A binder for the bacterial thiosulfate sulfurtransferase GlpE faces a site of mixed chemistry. Its loops present backbone polar groups, asparagine amides and an acidic side chain, while neighbouring helices carry aliphatic and aromatic groups. The candidate here is a nanobody of 118 residues. All structures and binding effects described are computed, and would need to be confirmed by experiment.

Target sequence: MDQYSCISTAQALELLKKDATVADIRDQQSFVAGHMPHAVNVNNDNLHQFMQDADMDKPLLVCCYHGISSQSAAQFLVQQGFDEVYSVNGGFEAWRVDFPDQCEK

Starting nanobody: EVQLVESGGGLVQPGRSLTLSCAASGFIVVIFPTGWYRQAPGKQRELVAAITLRGTKYADSVKGRFTISRDNAKNSIYLQMNSLRPEDTALYYCARIRSDDDPTPPVWGQGTQVTVSS

Folding the sequences together gives this model.
């Protein structure tokens, strides 16, 4: 069965070191204020292009505010054909606290 | 920017139907809880219907008469309102619904007036 997994920020950091793709589903203002390294801010305007451009063989990390909406997004992306999808527990708020030196603007 | 634009309101007779539309931009409708609220004169804004990836929810007062739906390709949600009653008279708002995840205030459209009167 196709399923996503929920992972800790520490596990997400390890996947980033292995060149994981990061989809950030927060609003643009929150994203511009800070996001995970190399994150793409995914919204309705670029969703189709994001899915066409993404490397389906790479792990896909999904980031939201606190780790709730990213679970819905992860499920949706699994349904679209992504094989290895992770929702980041605690979202960017946890990431910002856990890894303050690992945030981009 | 997150935006929601409602349309489809109007004056209708009791027992008739209306369809409200909401075009959303700046977020993915299928992922985020979205729905319809209404505010009648002198009353608090109340949830009418919500739609998520997992399903739908309705206020008891509209259950069986109203249907929320979503068109993912148009990034839009709709409210089919059947068997309208005078008590359904209100300003209807489309919203990205506040959730435990989103720390920002709910995002609202400007609203569309529905008036049910003889």
């Amino acid at each position: 069965m196709d399923q996503y997994s929920c992972i800790s920020t520490a596990q997400a950091l390890e996947l980033l070191k292995k060149d994981a793709t990061v989809a950030d589903i927060r609003d643009q203002q929150s994203f511009v204020a800070g996001h995970m390294p190399h994150a793409v801010n995914v919204n309705n305007d670029n969703l189709h292009q994001f899915m066409q451009d993404a490397d389906m063989d790479k792990p896909l990390l999904v980031c939201c505010y606190h780790g709730i909406s990213s679970q819905s997004a992860a499920q949706f992306l699994v349904q679209q054909g992504f094989d290895e999808v992770y929702s980041v527990n605690g979202g960017f708020e946890a990431w910002r606290v856990d890894f303050p030196d690992q945030c981009e603007k | 920017e997150v935006q929601l634009v409602e349309s489809g309101g109007g004056l209708v007779q009791p027992g008739r139907s209306l369809t409200l539309s909401c075009a959303a931009s700046g977020f993915i409708v299928v992922i985020f809880p979205t729905g319809w609220y209404r505010q009648a004169p002198g009353k608090q804004r109340e949830l009418v219907a919500a739609i998520t990836l997992r399903g739908t929810k309705y206020a008891d007062s509209v259950k069986g008469r109203f249907t929320i739906s979503r068109d993912n390709a148009k990034n839009s949600i709709y409210l089919q309102m059947n068997s309208l009653r005078p008590e359904d008279t209100a300003l209807y708002y489309c919203a990205r619904i506040r959730s435990d995840d989103d720390p920002t205030p709910p995002v609202w459209g400007q609203g569309t007036q529905v008036t049910v009167s003889s």

Numbering is sequential along each chain and follows no antibody scheme. At the start, the binder's first recognition loop, CDR1, meets target Ile25, Val42 to Asn44, Leu47, Ser69, Ala73 and Phe76. CDR2 rests against target Ser72 and Gln75, and CDR3 lies along target Cys64 to Ser69. Each step is compared with the parent sequence, meaning the best design so far.

## Step 1: Positions 30 and 101

Mutating valine 30 to tryptophan and aspartate 101 to tryptophan seems to diminish predicted affinity greatly. In the parent, Val30 touches target Phe76, while Asp101 hydrogen-bonds to target Ser69 and the backbone of His66, Gly67 and Ile68. The variant cannot be placed reliably. Added bulk or lost hydrogen bonds could be responsible, and both mutations are dropped.

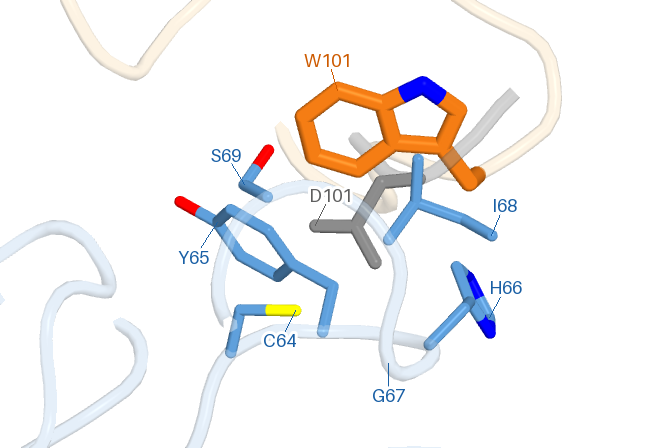
Aspartate 101 to tryptophan beside target Cys64 to Ser69, with the old side chain gray, the new one orange and target residues blue. Only one of the repeated predictions is pictured each time, with dashes for its possible hydrogen bonds; a bond that most other predictions lack is treated as absent in the text.

## Step 2: Position 102

When introduced into this binder, aspartate 102 to arginine has little effect on predicted binding. Arginine keeps the contact with target Tyr65, adds a hydrogen bond to it, and forms a salt bridge with target Asp27. However, binder Phe32, Asp101 and Pro103 each lose a packing contact, which may cancel the gain. The parent stands.

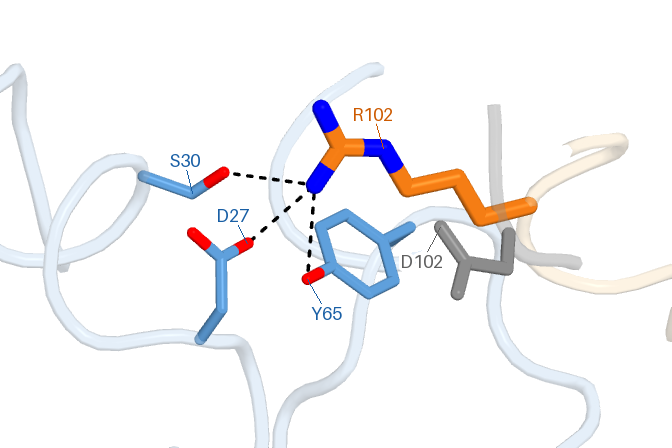
Aspartate 102 to arginine, with target Asp27, Ser30 and Tyr65.

## Step 3: Position 102 again

Judged against the parent sequence, aspartate 102 to tyrosine confers improved binding in the model. Both residues lie against target Tyr65, but an aromatic ring offers it a broader surface. Target Asp27 also gains a contact with binder Val2 and a salt bridge with binder Arg96, so part of the benefit may be indirect. Tyr102 is carried forward.

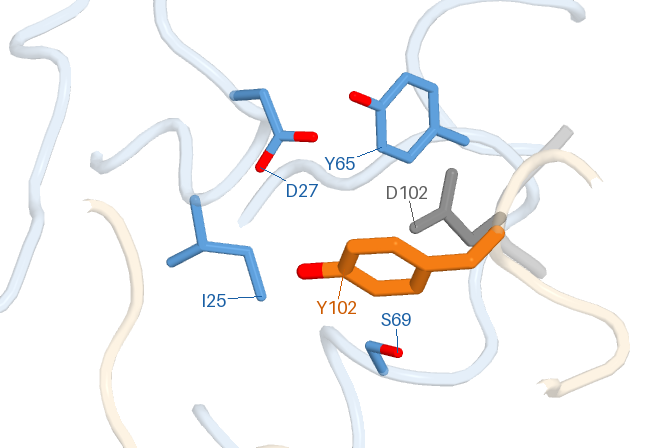
Aspartate 102 to tyrosine, with target Ile25, Asp27, Tyr65 and Ser69.

## Step 4: Position 32

With phenylalanine 32 to leucine, computed binding is far worse than that of the parent. The CDR1 ring sits against target Ile25 and Ser69, and no dependable complex emerges without it. Leucine is also nonpolar, which suggests that the ring's size or flatness matters. Phe32 stays.

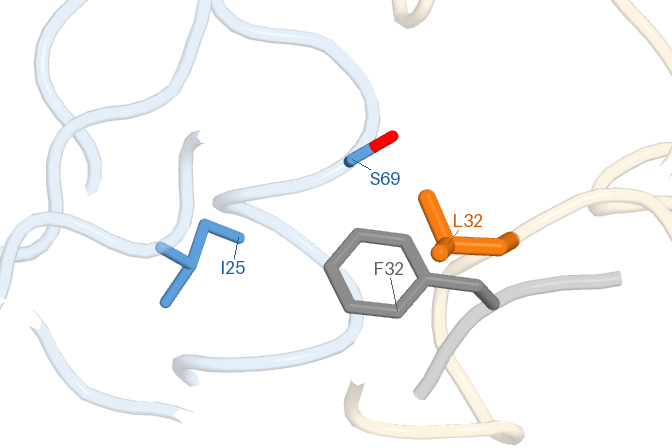
Phenylalanine 32 to leucine, with target Ile25 and Ser69.

## Step 5: Position 28

For the isoleucine 28 to histidine variant, predicted affinity declines steeply. Binder Ile28 nestles against target Val42, Asn43 and Leu47, whereas the variant's placement is uncertain. A polar, planar imidazole is probably a poor match for this largely aliphatic patch, and the mutation is discarded.

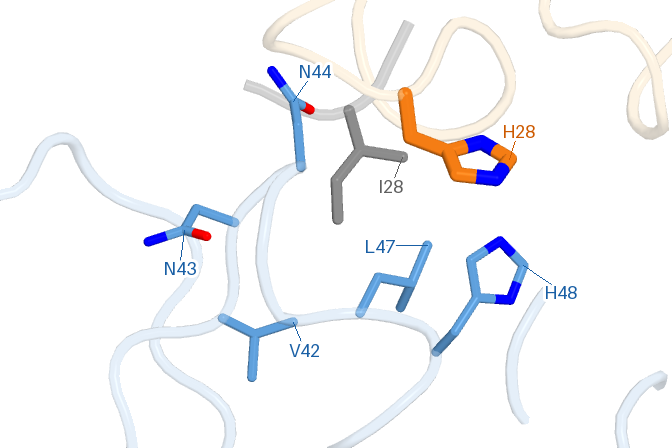
Isoleucine 28 to histidine, with target Val42 to Asn44, Leu47 and His48.

## Step 6: Positions 31 and 53

The expectation is that isoleucine 31 to valine, together with leucine 53 to phenylalanine, strengthens binding. Val31 keeps the contact with target Ala73 and adds Ser69. In CDR2, Phe53 keeps target Ser72 and Gln75 and also reaches Phe76, bringing two aromatic rings together. The pair appears to fit the helix better, although neither mutation can be credited alone. Both are kept.

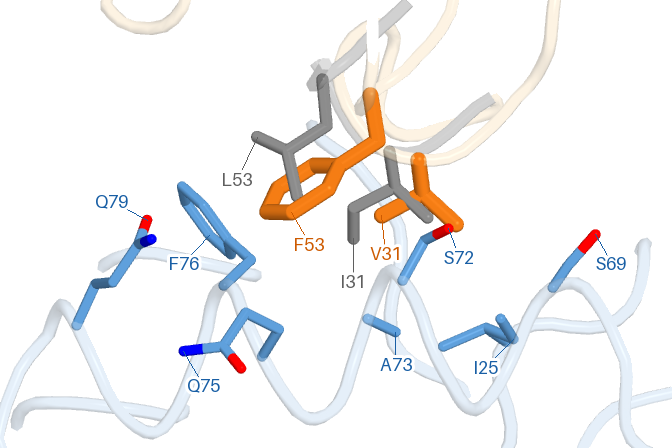
Isoleucine 31 to valine and leucine 53 to phenylalanine, with target Ser69, Ser72, Ala73, Gln75 and Phe76.

## Step 7: Position 104

Threonine 104 to glycine seems to enhance predicted affinity. Neither residue makes a lasting contact with the target, so contacts do not explain the gain. Glycine permits backbone angles that other residues disfavor and may let CDR3 settle more easily. Gly104 joins the parent sequence.

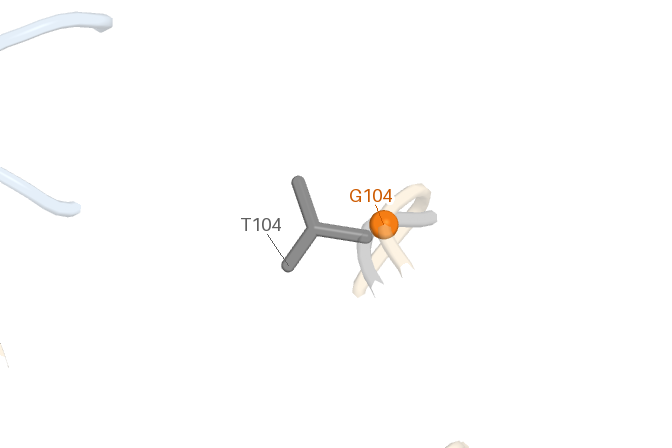
Threonine 104 to glycine, with no target residue near enough to draw.

## Step 8: Position 101

Introduced into this parent, aspartate 101 to tyrosine severely impairs modelled binding. The aspartate hydrogen-bonds to the target backbone from His66 through Ser69, and to the Ser69 side chain. Tyrosine manages only a contact with target Ile68 and a hydrogen bond from its own backbone to Ser69. This segment probably cradles a small anion with its amide groups, a role that a bulky, neutral phenol cannot fill. Asp101 stays.

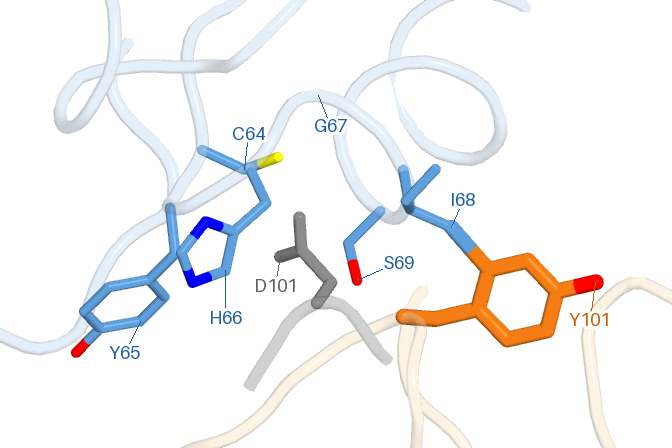
Aspartate 101 to tyrosine, with target Cys64 to Ser69.

## Step 9: Positions 52 and 99

Relative to the parent sequence, threonine 52 to serine with serine 99 to threonine confers essentially no change in predicted binding. These positions, in CDR2 and CDR3, have no persistent target contact before or after, and both mutations conserve a hydroxyl. A new hydrogen bond from the backbone of binder Phe27 to target Asn44 brings no evident advantage. Neither mutation is kept.

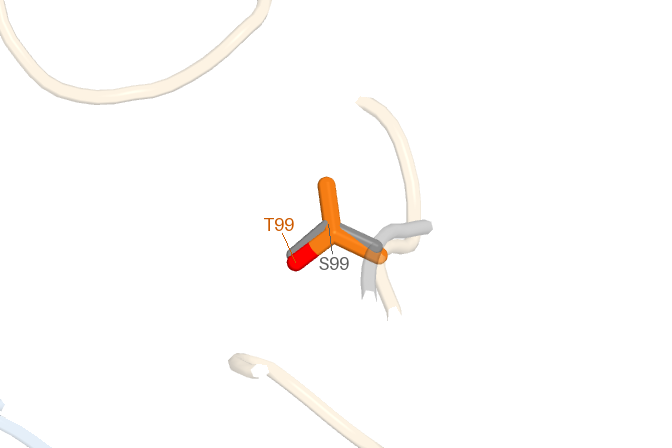
Serine 99 to threonine, with no target residue within drawing range.

## Step 10: Position 27

Binding after mutation of phenylalanine 27 to serine is predicted to be much weaker. Binder Phe27 only grazes target Asp27, Asn43 and Asn44, yet the variant has no well-defined placement. Such light contacts hardly explain the loss, and the ring may instead support the shape of CDR1. The parent is retained.

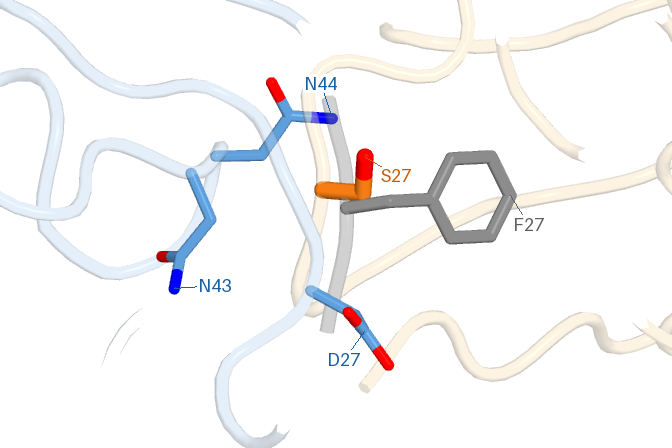
Phenylalanine 27 to serine, with target Asp27, Asn43 and Asn44.

## Step 11: Position 104 again

For the glycine 104 to aspartate variant, computed affinity falls sharply. The position still has no stable partner on the target, but binder Asp101 loses its contact with target Tyr65. Since glycine outperforms both threonine and aspartate, a side chain here may strain CDR3, and the added charge could make matters worse. Gly104 stays.

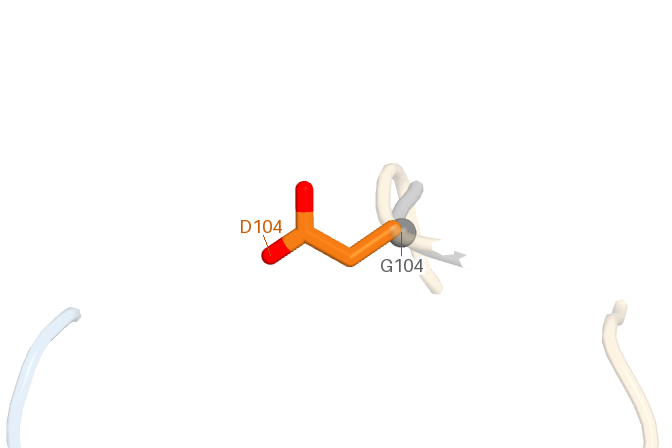
Glycine 104 to aspartate, with no target residue close enough to show.

## Step 12: Positions 26 and 28

Glycine 26 to tyrosine combined with isoleucine 28 to valine is expected to weaken binding greatly. In the parent, the Gly26 backbone hydrogen-bonds to target Asn44, and Ile28 meets target Val42, Asn43 and Leu47. The variant yields no trustworthy arrangement, and this step alone cannot apportion the loss. Both mutations are dropped.

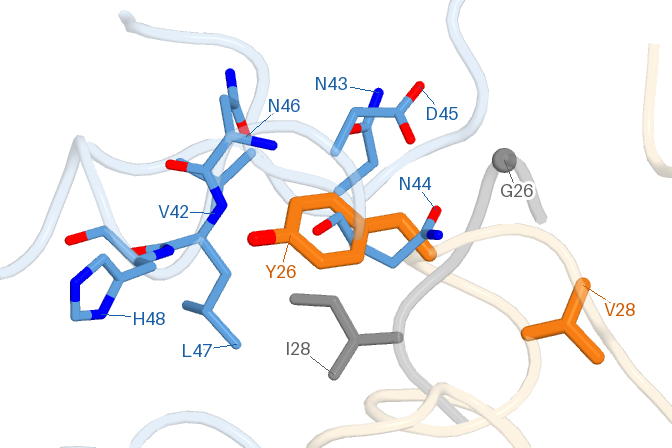
Glycine 26 to tyrosine and isoleucine 28 to valine, superposed on the parent's pose beside target Val42 to His48.

## Step 13: Position 28 alone

Isoleucine 28 to valine by itself seems to diminish predicted affinity greatly. The shorter side chain keeps target Val42 and Asn43 but exchanges Leu47 for Ile25. Hydrogen bonding to target Asn44 moves from the backbone of binder Gly26 to that of Phe27 and Val29, and binder Asp101 loses its bond to the target Ser69 side chain.

Removing one methylene group apparently shifts the seating of CDR1. This could suffice to explain the previous step, leaving the effect of tyrosine 26 unknown. Ile28 stays.

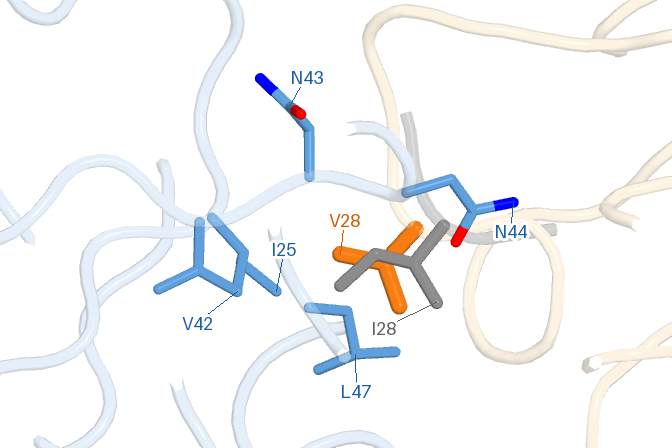
Isoleucine 28 to valine, with target Ile25, Val42 to Asn44 and Leu47.

## Step 14: Positions 32 and 96

When introduced together, phenylalanine 32 to leucine and arginine 96 to glycine severely impair predicted binding. They remove the ring that meets target Ile25 and Ser69 and the charge that pairs with target Asp27, and no reliable complex results. Leucine 32 is already damaging alone in step 4, so little can be inferred about Arg96. The parent stands.

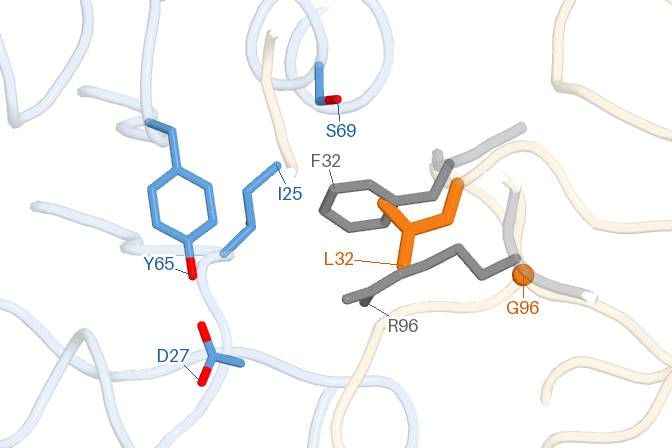
Phenylalanine 32 to leucine and arginine 96 to glycine, with target Ile25, Asp27, Tyr65 and Ser69.

## Step 15: Positions 101 and 102

Judged against the parent sequence, aspartate 101 to tyrosine with tyrosine 102 to methionine confers diminished binding in the model. Met102 preserves the contact with target Tyr65. Tyr101 touches target His66 and Ile68, but the aspartate's network gives way to a hydrogen bond from the binder backbone to His66. That loss is the likely cause, as in step 8, although the contacts do not show why the decline is milder here. Neither mutation is kept.

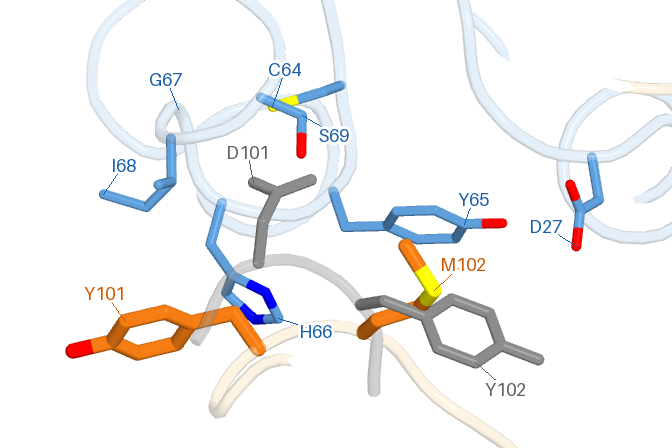
Aspartate 101 to tyrosine and tyrosine 102 to methionine, with target Asp27 and Cys64 to Ser69.

## Step 16: Positions 31 and 53 again

With valine 31 to serine and phenylalanine 53 to threonine, computed binding is far poorer than the parent's. Ser31 forms hydrogen bonds with target Ser69 and Ala73, the residues that valine touches, but Thr53 loses hold of target Ser72, Gln75 and Phe76. Binder Ile28 also parts from target Val42 and Leu47. The new polar bonds apparently cannot repay the lost nonpolar burial, and the pair is discarded.

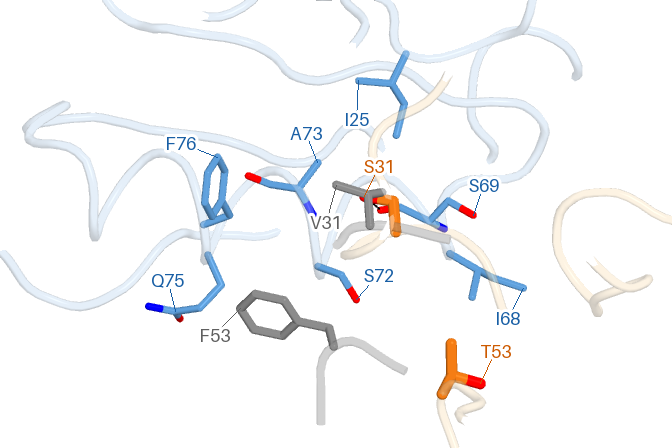
Valine 31 to serine and phenylalanine 53 to threonine, with target Ser69, Ser72, Ala73, Gln75 and Phe76.

## Step 17: Position 99 alone

For the serine 99 to threonine variant, predicted affinity holds about steady. Neither side chain engages the target consistently, so the extra methyl group seems to be tolerated without benefit, in agreement with step 9. The parent sequence is unchanged.

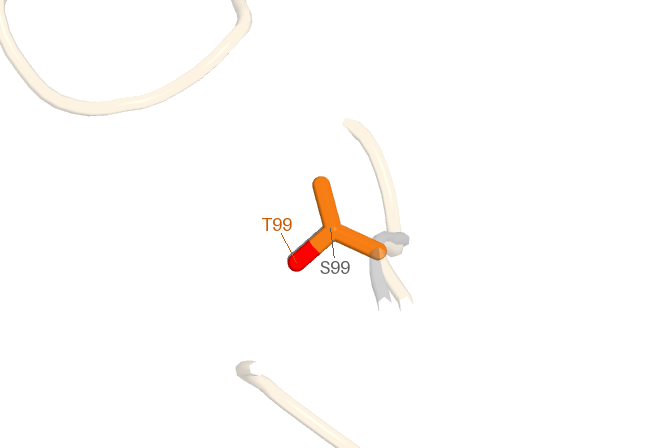
Serine 99 to threonine, with no target residue near enough to appear.

## Step 18: Positions 96 and 100

The prediction is that arginine 96 to asparagine with aspartate 100 to glycine weakens binding greatly. Asn96 loses the salt bridge to target Asp27, while position 100 only brushes target His66 and Ile68 in either form. Binder Asp101 also loses its hydrogen bonds to the backbone of target Gly67 and Ile68. The missing ion pair, a loosened CDR3 or both could be responsible. Neither mutation is adopted.

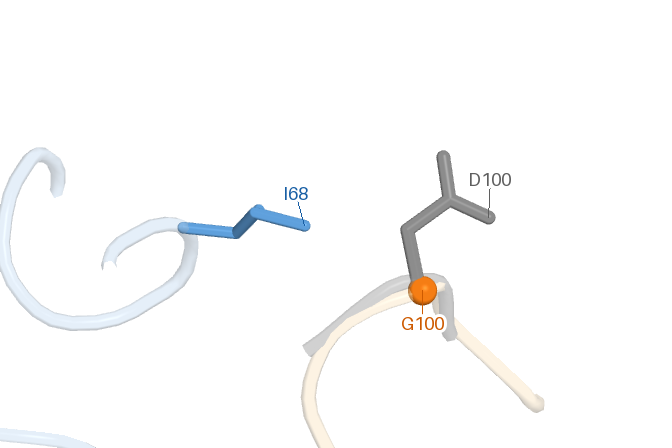
Aspartate 100 to glycine, with target Ile68.

## Step 19: Position 30

Valine 30 to aspartate seems to diminish modelled affinity. Valine leans on target Phe76, whereas aspartate finds no steady partner, plausibly because a carboxylate prefers water to a nonpolar ring. Other contacts shift too, with binder Ile28 leaving target Val42 and binder Phe53 leaving target Ser72. Val30 stays.

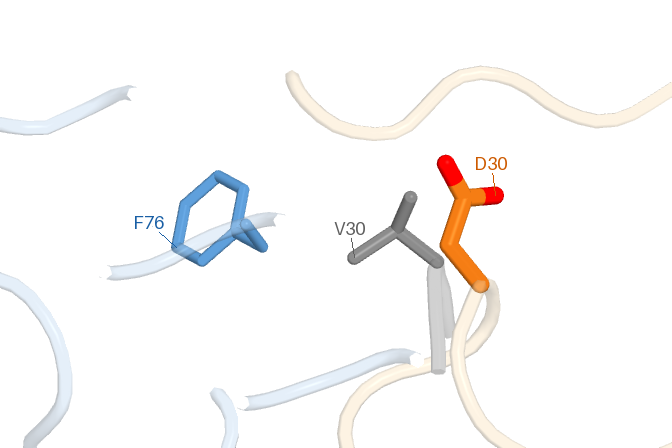
Valine 30 to aspartate, with target Phe76.

## What the site favors

The best design carries aspartate 102 to tyrosine, isoleucine 31 to valine, leucine 53 to phenylalanine and threonine 104 to glycine. It is predicted to bind far better than the starting nanobody, with a confidently modelled interface.

Final sequence: EVQLVESGGGLVQPGRSLTLSCAASGFIVVVFPTGWYRQAPGKQRELVAAITFRGTKYADSVKGRFTISRDNAKNSIYLQMNSLRPEDTALYYCARIRSDDYPGPPVWGQGTQVTVSS

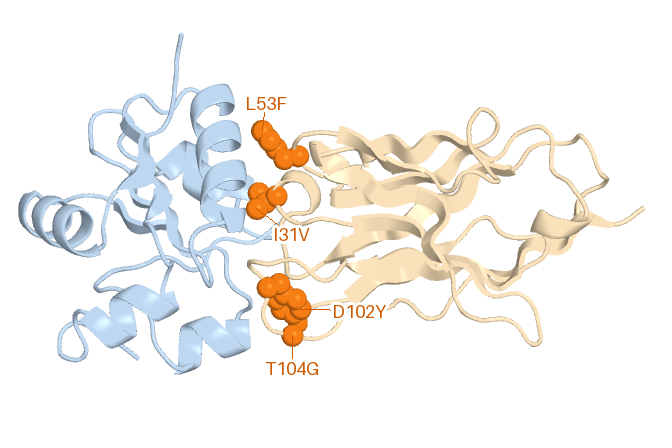
The whole final complex, with the target pale blue, the binder pale orange and side chains that differ from the start as orange spheres.

In CDR3, the predictions favor aspartate at 101, hydrogen-bonded to the target backbone from His66 to Ser69. Around it they favor tyrosine at 102 against target Tyr65, and glycine at 104, perhaps for its backbone freedom. Arginine at 96 pairs with target Asp27 and appears worth keeping, though it is never mutated alone.

In CDR1 and CDR2, they favor nonpolar side chains of particular shapes: isoleucine at 28 to span target Val42 and Leu47, phenylalanine at 32 against target Ile25 and Ser69, and valines at 30 and 31 with phenylalanine at 53 along the target helix. Binder Phe27 also matters despite its slight contact.

The changes to avoid are a large aromatic residue at 101, aspartate at 30 or 104, and small polar residues at 27 or at 31 and 53 together. Even conservative trimming at 28 or 32 is predicted to cost much of the binding, so these positions appear to need the matching shape as well as hydrophobicity.